# Reshaping a minibinder for an AraC effector-binding domain

The target is an AraC effector-binding domain-containing protein from Corynebacterium.

Target sequence: MTRDPITTSPAHIIVASRETVPVNRLQEYFDRAFTRAFEAVQSAGAQPAGPPRAYYFSPLTDVVDLAAGFPVAEEHAAAVEAAFPDLVHRIPESRVAVARHRGPYDQLGATWQEHTENVRQLGLQTGPVFWEEYVTMPTPEADPADMITDLYVTLA

Starting minibinder, 91 residues: KISFRSALRRLIRVLVQFKMFALYFDAQLAELEKEDENNEEAAEELERKYEEKFEAYQDLIDEAQALLERLKALRENGGDDGDDFDDDFDQ

Co-folded model of the target and the binder:
Amino acid sequence: MTRDPITTSPAHIIVASRETVPVNRLQEYFDRAFTRAFEAVQSAGAQPAGPPRAYYFSPLTDVVDLAAGFPVAEEHAAAVEAAFPDLVHRIPESRVAVARHRGPYDQLGATWQEHTENVRQLGLQTGPVFWEEYVTMPTPEADPADMITDLYVTLA
Amino acid sequence: KISFRSALRRLIRVLVQFKMFALYFDAQLAELEKEDENNEEAAEELERKYEEKFEAYQDLIDEAQALLERLKALRENGGDDGDDFDDDFDQ
Repeated sequence: MTRDPITTSPAHIIVASRETVPVNRLQEYFDRAFTRAFEAVQSAGAQPAGPPRAYYFSPLTDVVDLAAGFPVAEEHAAAVEAAFPDLVHRIPESRVAVARHRGPYDQLGATWQEHTENVRQLGLQTGPVFWEEYVTMPTPEADPADMITDLYVTLA
Repeated sequence: KISFRSALRRLIRVLVQFKMFALYFDAQLAELEKEDENNEEAAEELERKYEEKFEAYQDLIDEAQALLERLKALRENGGDDGDDFDDDFDQ
């Protein structure tokens, strides 16, 4: 049983608005990000290939370079790109460390801290790209302790 | 004590959770209306159930934004080198 496994993330496609957003504009970004991405996927006659994701392409500072949206199968990329050329992003194959967070959002930071430390204890360095995959969708009845978020960080 | 980077991650997490919750609500509402367009009581009950959660999320967003503003103000007004602003958990 390997905690925080190292694996290869295959090359894949994300439909998302990639923007460099000042921190004080993040709410405005998220107000439209997943809705726009989902509408673009559906308008192409496709469905998301997995749960929603948020990608971060640089360390977090006063400005965030991010893309929040949905993965799609390679076969649908051309249709989405034809209608929404700015929304198709190709994520290259890379080595990643993966951690699963089971629990509420306010504990996610502690899981990221443990994840980063585990990578360092293996003698590895994290790369600049990291993302979250929101495996469970929340409901009013859902127990926050049962929510699952998968954490990915590239390796340098 | 919490670093600026950690507070920013908190804000981002709350914003994402809020929007995922909103998307799920919209999907459930649409499915309910497809099954019975005339069941307005069920739609209203679903809306009431979700409204309390939306309000809770907005409170958390407001708290996270306020925290970030306080941390930004402290950084601009003070050069405290002993602060925990440099959080090793990065990414």

The target's site combines hydrophobic residues (Leu26, Phe30, Phe34, Tyr56, Leu60, Tyr134), a loop running into a helix at Tyr105–Gly109, and another loop at Met137–Glu141. The binder's first helix makes most of the contacts, with support from its second. Every structure and outcome here is computed, not measured.

Each mutant is made from, and compared with, the working design, meaning the best so far. Replaced residues are the binder's, and the partners they touch are the target's.

## Tyr50→Phe

Does Tyr50, which rests against Pro140 from the second helix, need its hydroxyl? Predicted binding is stronger with phenylalanine, which enters the working design. The ring still meets Pro140, suggesting that its nonpolar face is the useful part, though contacts also shift elsewhere.

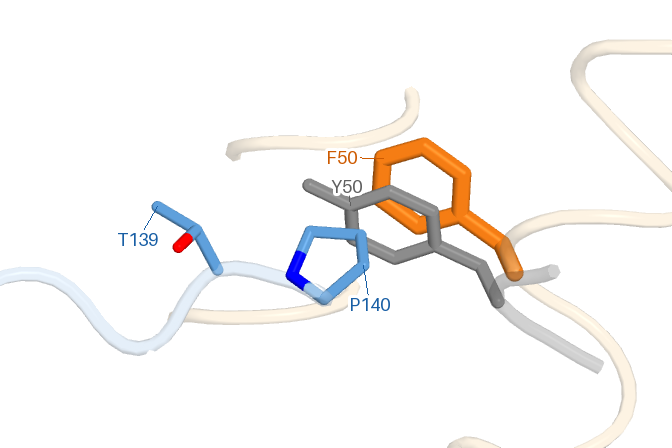
Tyr50→Phe beside Thr139 and Pro140, with the old side chain gray, the new one orange and target residues blue. The close-ups each come from a single predicted structure, whose polar contacts are dashed; some don't hold up in repeat predictions, and the text doesn't count them.

## Leu15→Met/Lys53→Arg

Leu15 lies against Leu26, Gln27 and Phe30, while Lys53 only grazes the Pro140 loop. What do methionine and arginine do here? The mutant comes out far behind in the prediction. Met15 keeps the same partners and Arg53 hydrogen-bonds to the backbones of Pro140 and Ala142, so the contacts do not explain the drop.

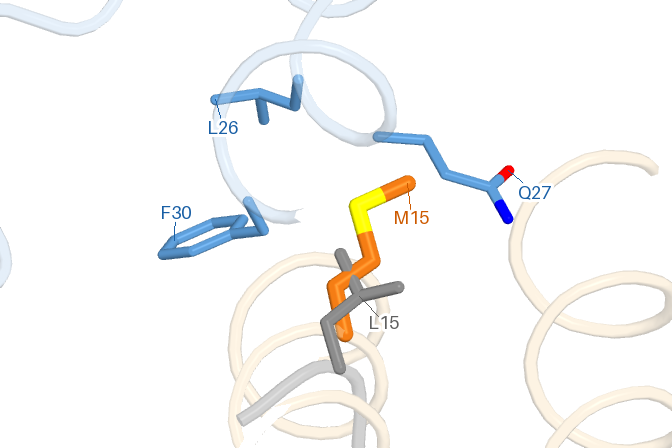
Leu15→Met beside the target's Leu26, Gln27 and Phe30.

## Tyr24→Glu/Phe89→Leu

Tyr24 covers Met137, Thr139 and Pro140, and Phe89, in the binder's tail, brushes Thr116. Can glutamate and leucine stand in? Predicted binding is much weaker, and the binder cannot be placed reliably. Trading a ring for a charge beside methionine and proline may be costly, but either replacement could be responsible.

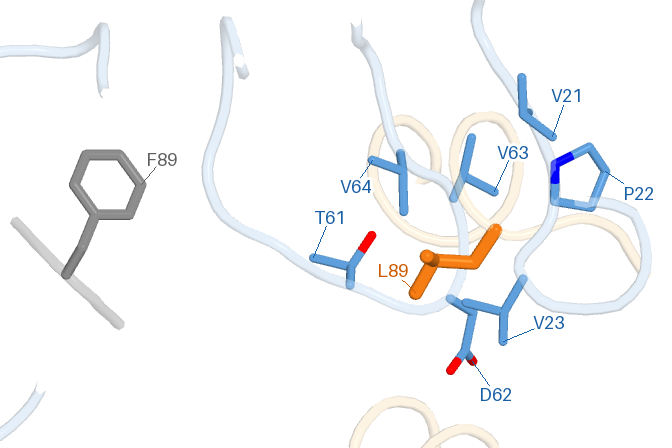
Phe89→Leu, overlaid on the working design's pose, near the target's Val23, Thr61 and Asp62.

## Arg9→Met/Asp90→Pro

Arg9 leans on Leu60 and Trp112, while the tail's Asp90 hardly reaches Thr116. What if both lose their charge? The prediction is about level, so the working design stands. Met9 meets Tyr56, Leu60 and Phe130, and Pro90 meets Trp112, Phe130 and Val153. Losses elsewhere, including binder Arg5's hydrogen bond, may offset this packing.

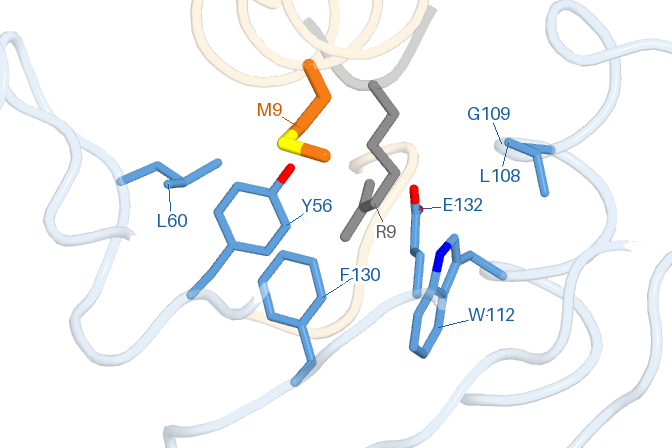
Arg9→Met among the target's Tyr56, Leu60, Trp112 and Phe130.

## Arg10→Asp/Lys72→Gln

Arg10 sits against Tyr105 and Asp106, and Lys72 skims Asp62. What follows from reversing one charge and removing the other? The pair is predicted to boost binding and is carried forward. Asp10 keeps both partners and adds hydrogen bonds to the backbones of Leu108 and Gly109, while Gln72 stays peripheral. Exposed backbone NH groups at a helix's start suit a carboxylate, so Asp10 plausibly contributes, although it is not tested alone.

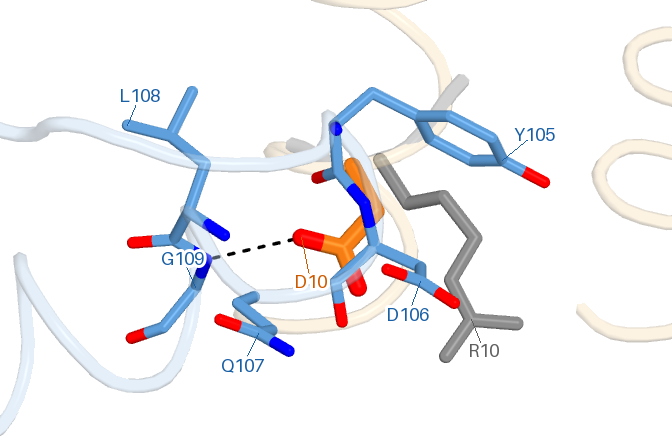
Arg10→Asp alongside the target's Tyr105 through Gly109.

## Arg9→Lys/Phe50→Ala

Arg9 now touches Leu60, Gly109 and Trp112, and Phe50 covers Pro140. How do smaller side chains fare? They are expected to hurt. Lys9 loses Gly109 and Ala50 has no consistent partner, so reduced packing at either position could be the cause.

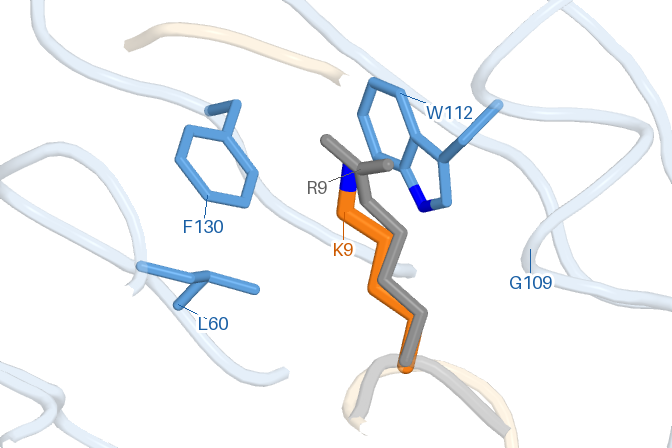
Arg9→Lys near the target's Leu60, Gly109 and Trp112.

## Arg9→Asp/Ile12→Met

One helical turn from Arg9 and its partners, Ile12 nestles among Leu26, Phe30 and Tyr56. What happens with aspartate and methionine in their places? Predicted binding is far weaker. Asp9 scarcely reaches Leu60, while Met12 meets Tyr56 and Leu60 but leaves Leu26 and Phe30. Aspartate is probably too short, and flexible methionine may fit less snugly than isoleucine.

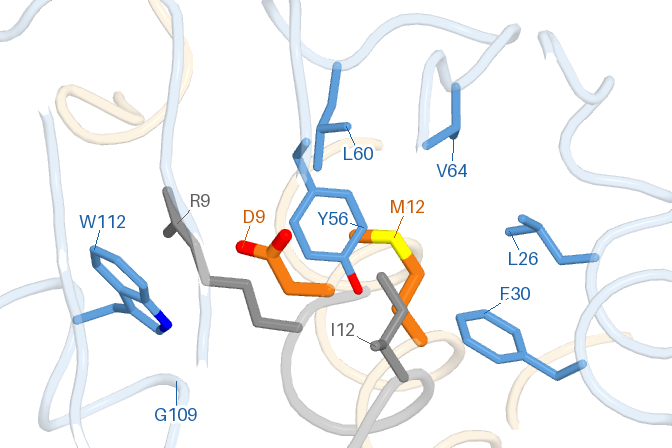
Arg9→Asp/Ile12→Met with the target's Leu26, Phe30, Tyr56 and Leu60.

## Val16→Ile

Val16 sits among the rings of Phe30, Phe34 and Tyr134. What does one more carbon do? It is predicted to diminish binding sharply. Ile16 touches the same rings, but binder residues Phe4, Ser6 and Leu8 lose contacts. Extra bulk in a tight pocket may nudge the helix out of position.

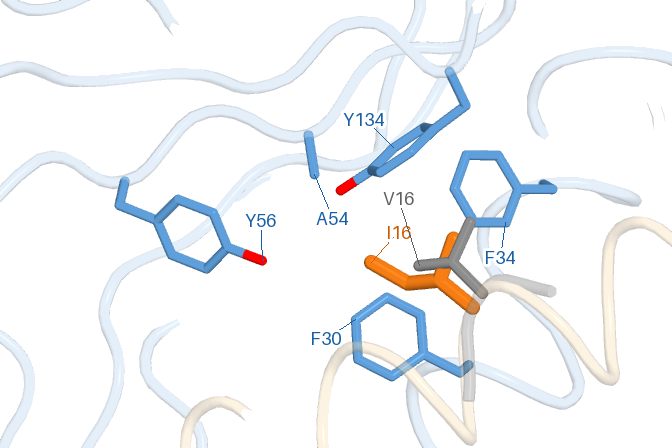
Val16→Ile among the target's Phe30, Phe34 and Tyr134.

## Phe21→Leu/Ile61→Val

Phe21 spans Pro138, Thr139 and Pro140, while Ile61 just reaches Gln27. Does trimming both matter? Predicted binding is essentially unchanged, and neither replacement is kept. Leu21 gives up Pro140 but retains its other partners, and Val61 remains marginal. A ring seems optional at position 21.

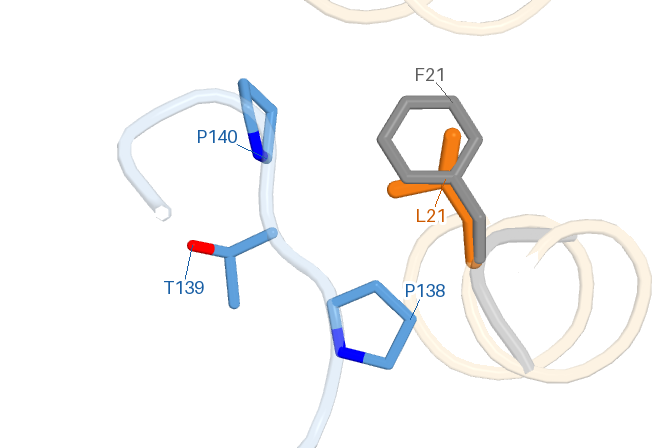
Phe21→Leu against the target's Pro138, Thr139 and Pro140.

## Ser6→Lys/Tyr24→Lys

Ser6 lies against Gly109, and Tyr24 against Met137, Thr139 and Pro140. Would lysine suit both spots? This mutant is expected to hurt binding greatly. Lys6 finds no lasting contact and Lys24 keeps only Thr139. A flexible, charged chain probably reproduces neither serine's close approach nor tyrosine's broad face.

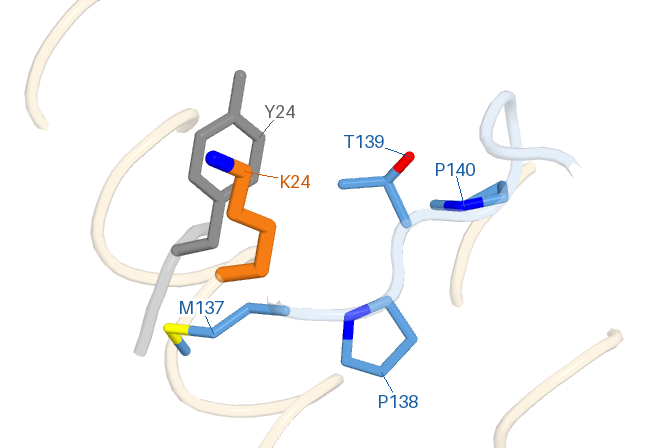
Tyr24→Lys beside the target's Met137 through Pro140.

## Gln58→Arg/Asp90→Glu

Gln58 has only glancing contact with Gln27, as does Asp90 with Pro59 and Thr126. Do longer side chains make a difference? The prediction is roughly a tie, leaving the working design in place. Neither new residue settles on the target, which likely explains the indifference.

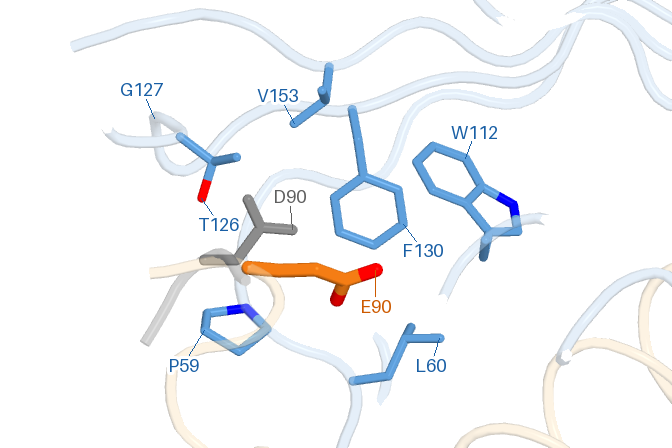
Asp90→Glu with the target's Pro59, Thr126 and Phe130.

## Tyr24→Ala

What if the only replacement removes Tyr24's ring from Met137, Thr139 and Pro140? The mutant comes out behind in the prediction. Ala24 reaches only Met137, supporting the idea that tyrosine contributes by covering more of this loop.

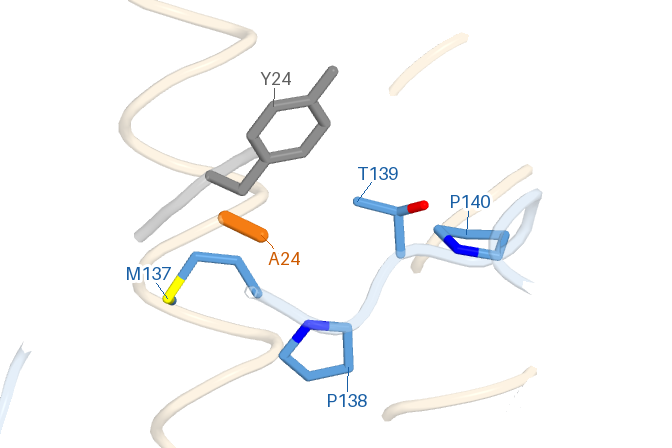
Tyr24→Ala next to the target's Met137 through Pro140.

## Arg5→Val/Lys49→Arg

Arg5 rests on Leu60 and hydrogen-bonds to its backbone, while Lys49 touches Pro140 and forms a salt bridge with Glu141. How do valine and arginine compare? They come out ahead in the prediction and join the working design. Val5 keeps just the packing and Arg49 just the salt bridge. Meanwhile, binder Lys19 gains a salt bridge with Asp31 and contact with Phe34, so the benefit may be indirect. Neither replacement can be credited alone.

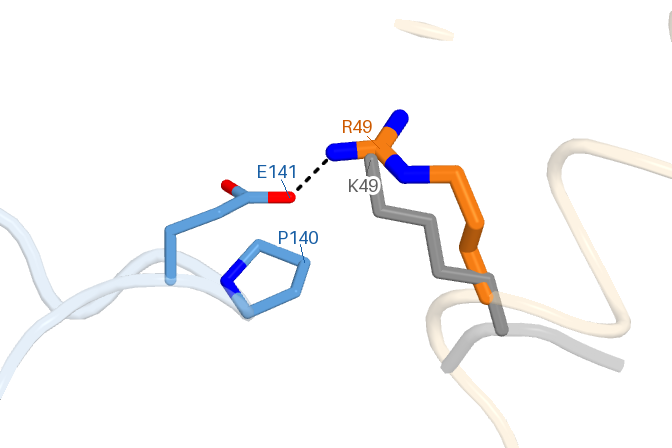
Lys49→Arg near the target's Pro140 and Glu141.

## Gln17→Asn/Met20→Trp

Gln17 lightly touches Tyr105, Pro138 and Met147, while Met20 fits among Phe34, Pro52 and Pro138. What comes of a shorter amide and a large ring? Predicted binding is weaker. Asn17 meets Pro138, and Trp20 adds Tyr134, Thr136 and Met137 but loses Phe34. Methionine's fit may matter more than tryptophan's wider reach.

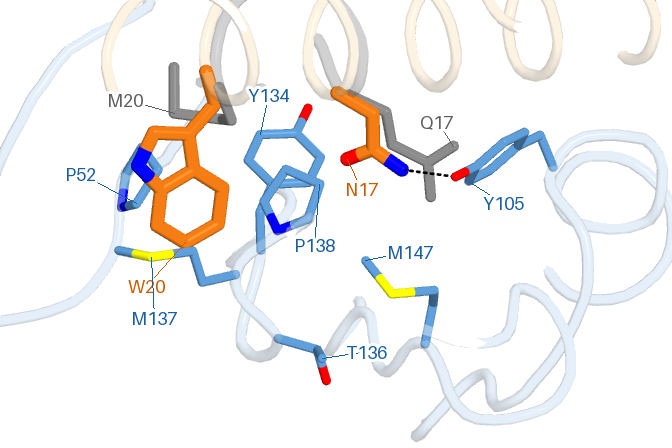
Gln17→Asn/Met20→Trp with the target's Pro52, Tyr105, Tyr134 and Pro138.

## Met20→Trp/Tyr24→Leu

Met20 and Tyr24 both lie along the Met137–Pro140 stretch. How does tryptophan fare when paired with leucine at position 24? The combination is predicted to diminish binding. Trp20 again leaves Phe34, Leu24 misses Pro140, and binder Lys19 loses its salt bridge. Tryptophan is a shared suspect, though neither mutant isolates it.

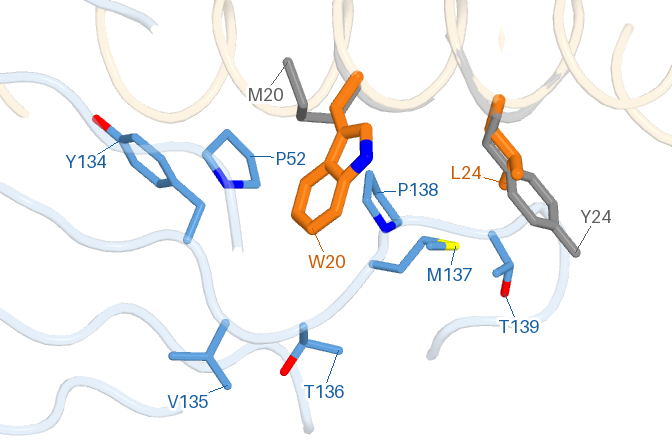
Met20→Trp/Tyr24→Leu beside the target's Pro52 and Tyr134 through Thr139.

## Val16→Ser

Could a small polar residue take Val16's place among Phe30, Phe34 and Tyr134? Predicted binding is much weaker, and no dependable bound arrangement emerges. Serine probably underfills the pocket and buries a hydroxyl in largely nonpolar surroundings.

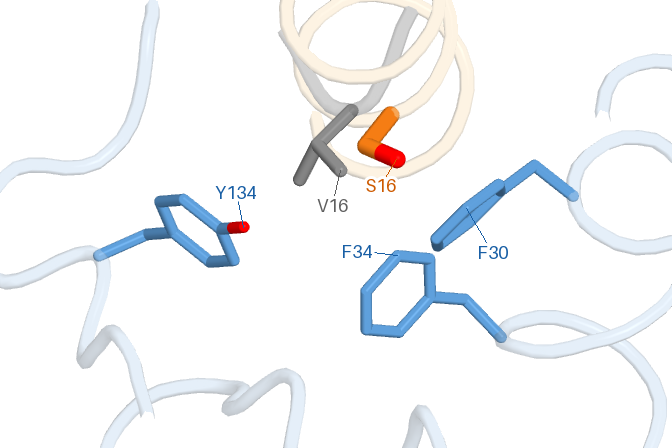
Val16→Ser with the target's Phe30, Phe34 and Tyr134.

## The resulting design

The best design carries Arg5→Val/Arg10→Asp/Lys49→Arg/Tyr50→Phe/Lys72→Gln. Its predicted binding is far stronger than the starting design's, and its interface is modelled with confidence.

Its sequence: KISFVSALRDLIRVLVQFKMFALYFDAQLAELEKEDENNEEAAEELERRFEEKFEAYQDLIDEAQALLERLQALRENGGDDGDDFDDDFDQ

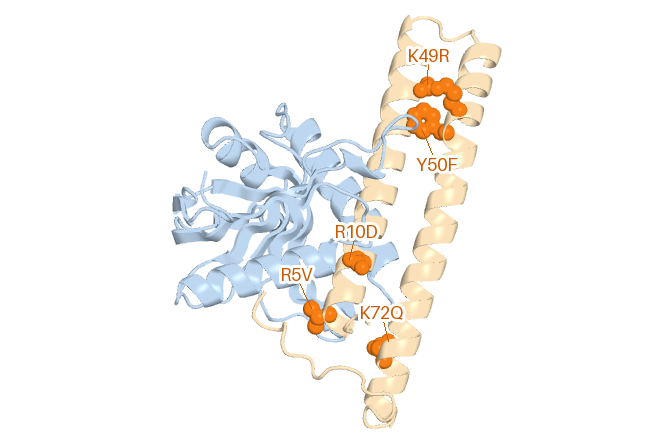
The whole complex, with the target pale blue, the binder pale orange and the replaced side chains as orange spheres.

## What this target wants

The predictions favor a binder helix with a closely fitted hydrophobic face of Ile12, Leu15, Val16 and Met20. The clearest size preference is at position 16, where valine fares far better than either isoleucine or serine. Against the target's Pro140 loop, they favor rings at binder positions 24 and 50, while position 21 appears to tolerate leucine.

Around that core, the favored binder has Asp10 hydrogen-bonding to the target's backbone, a long side chain at position 9, and Lys19 and Arg49 pairing with the target's Asp31 and Glu141.

The predictions argue against resizing Val16 or removing Tyr24's ring. Less certainly, because the replacements come in pairs, they also disfavor tryptophan at 20, methionine at 12 or 15, aspartate at 9 and alanine at 50. Additional contacts alone are no assurance of stronger predicted binding.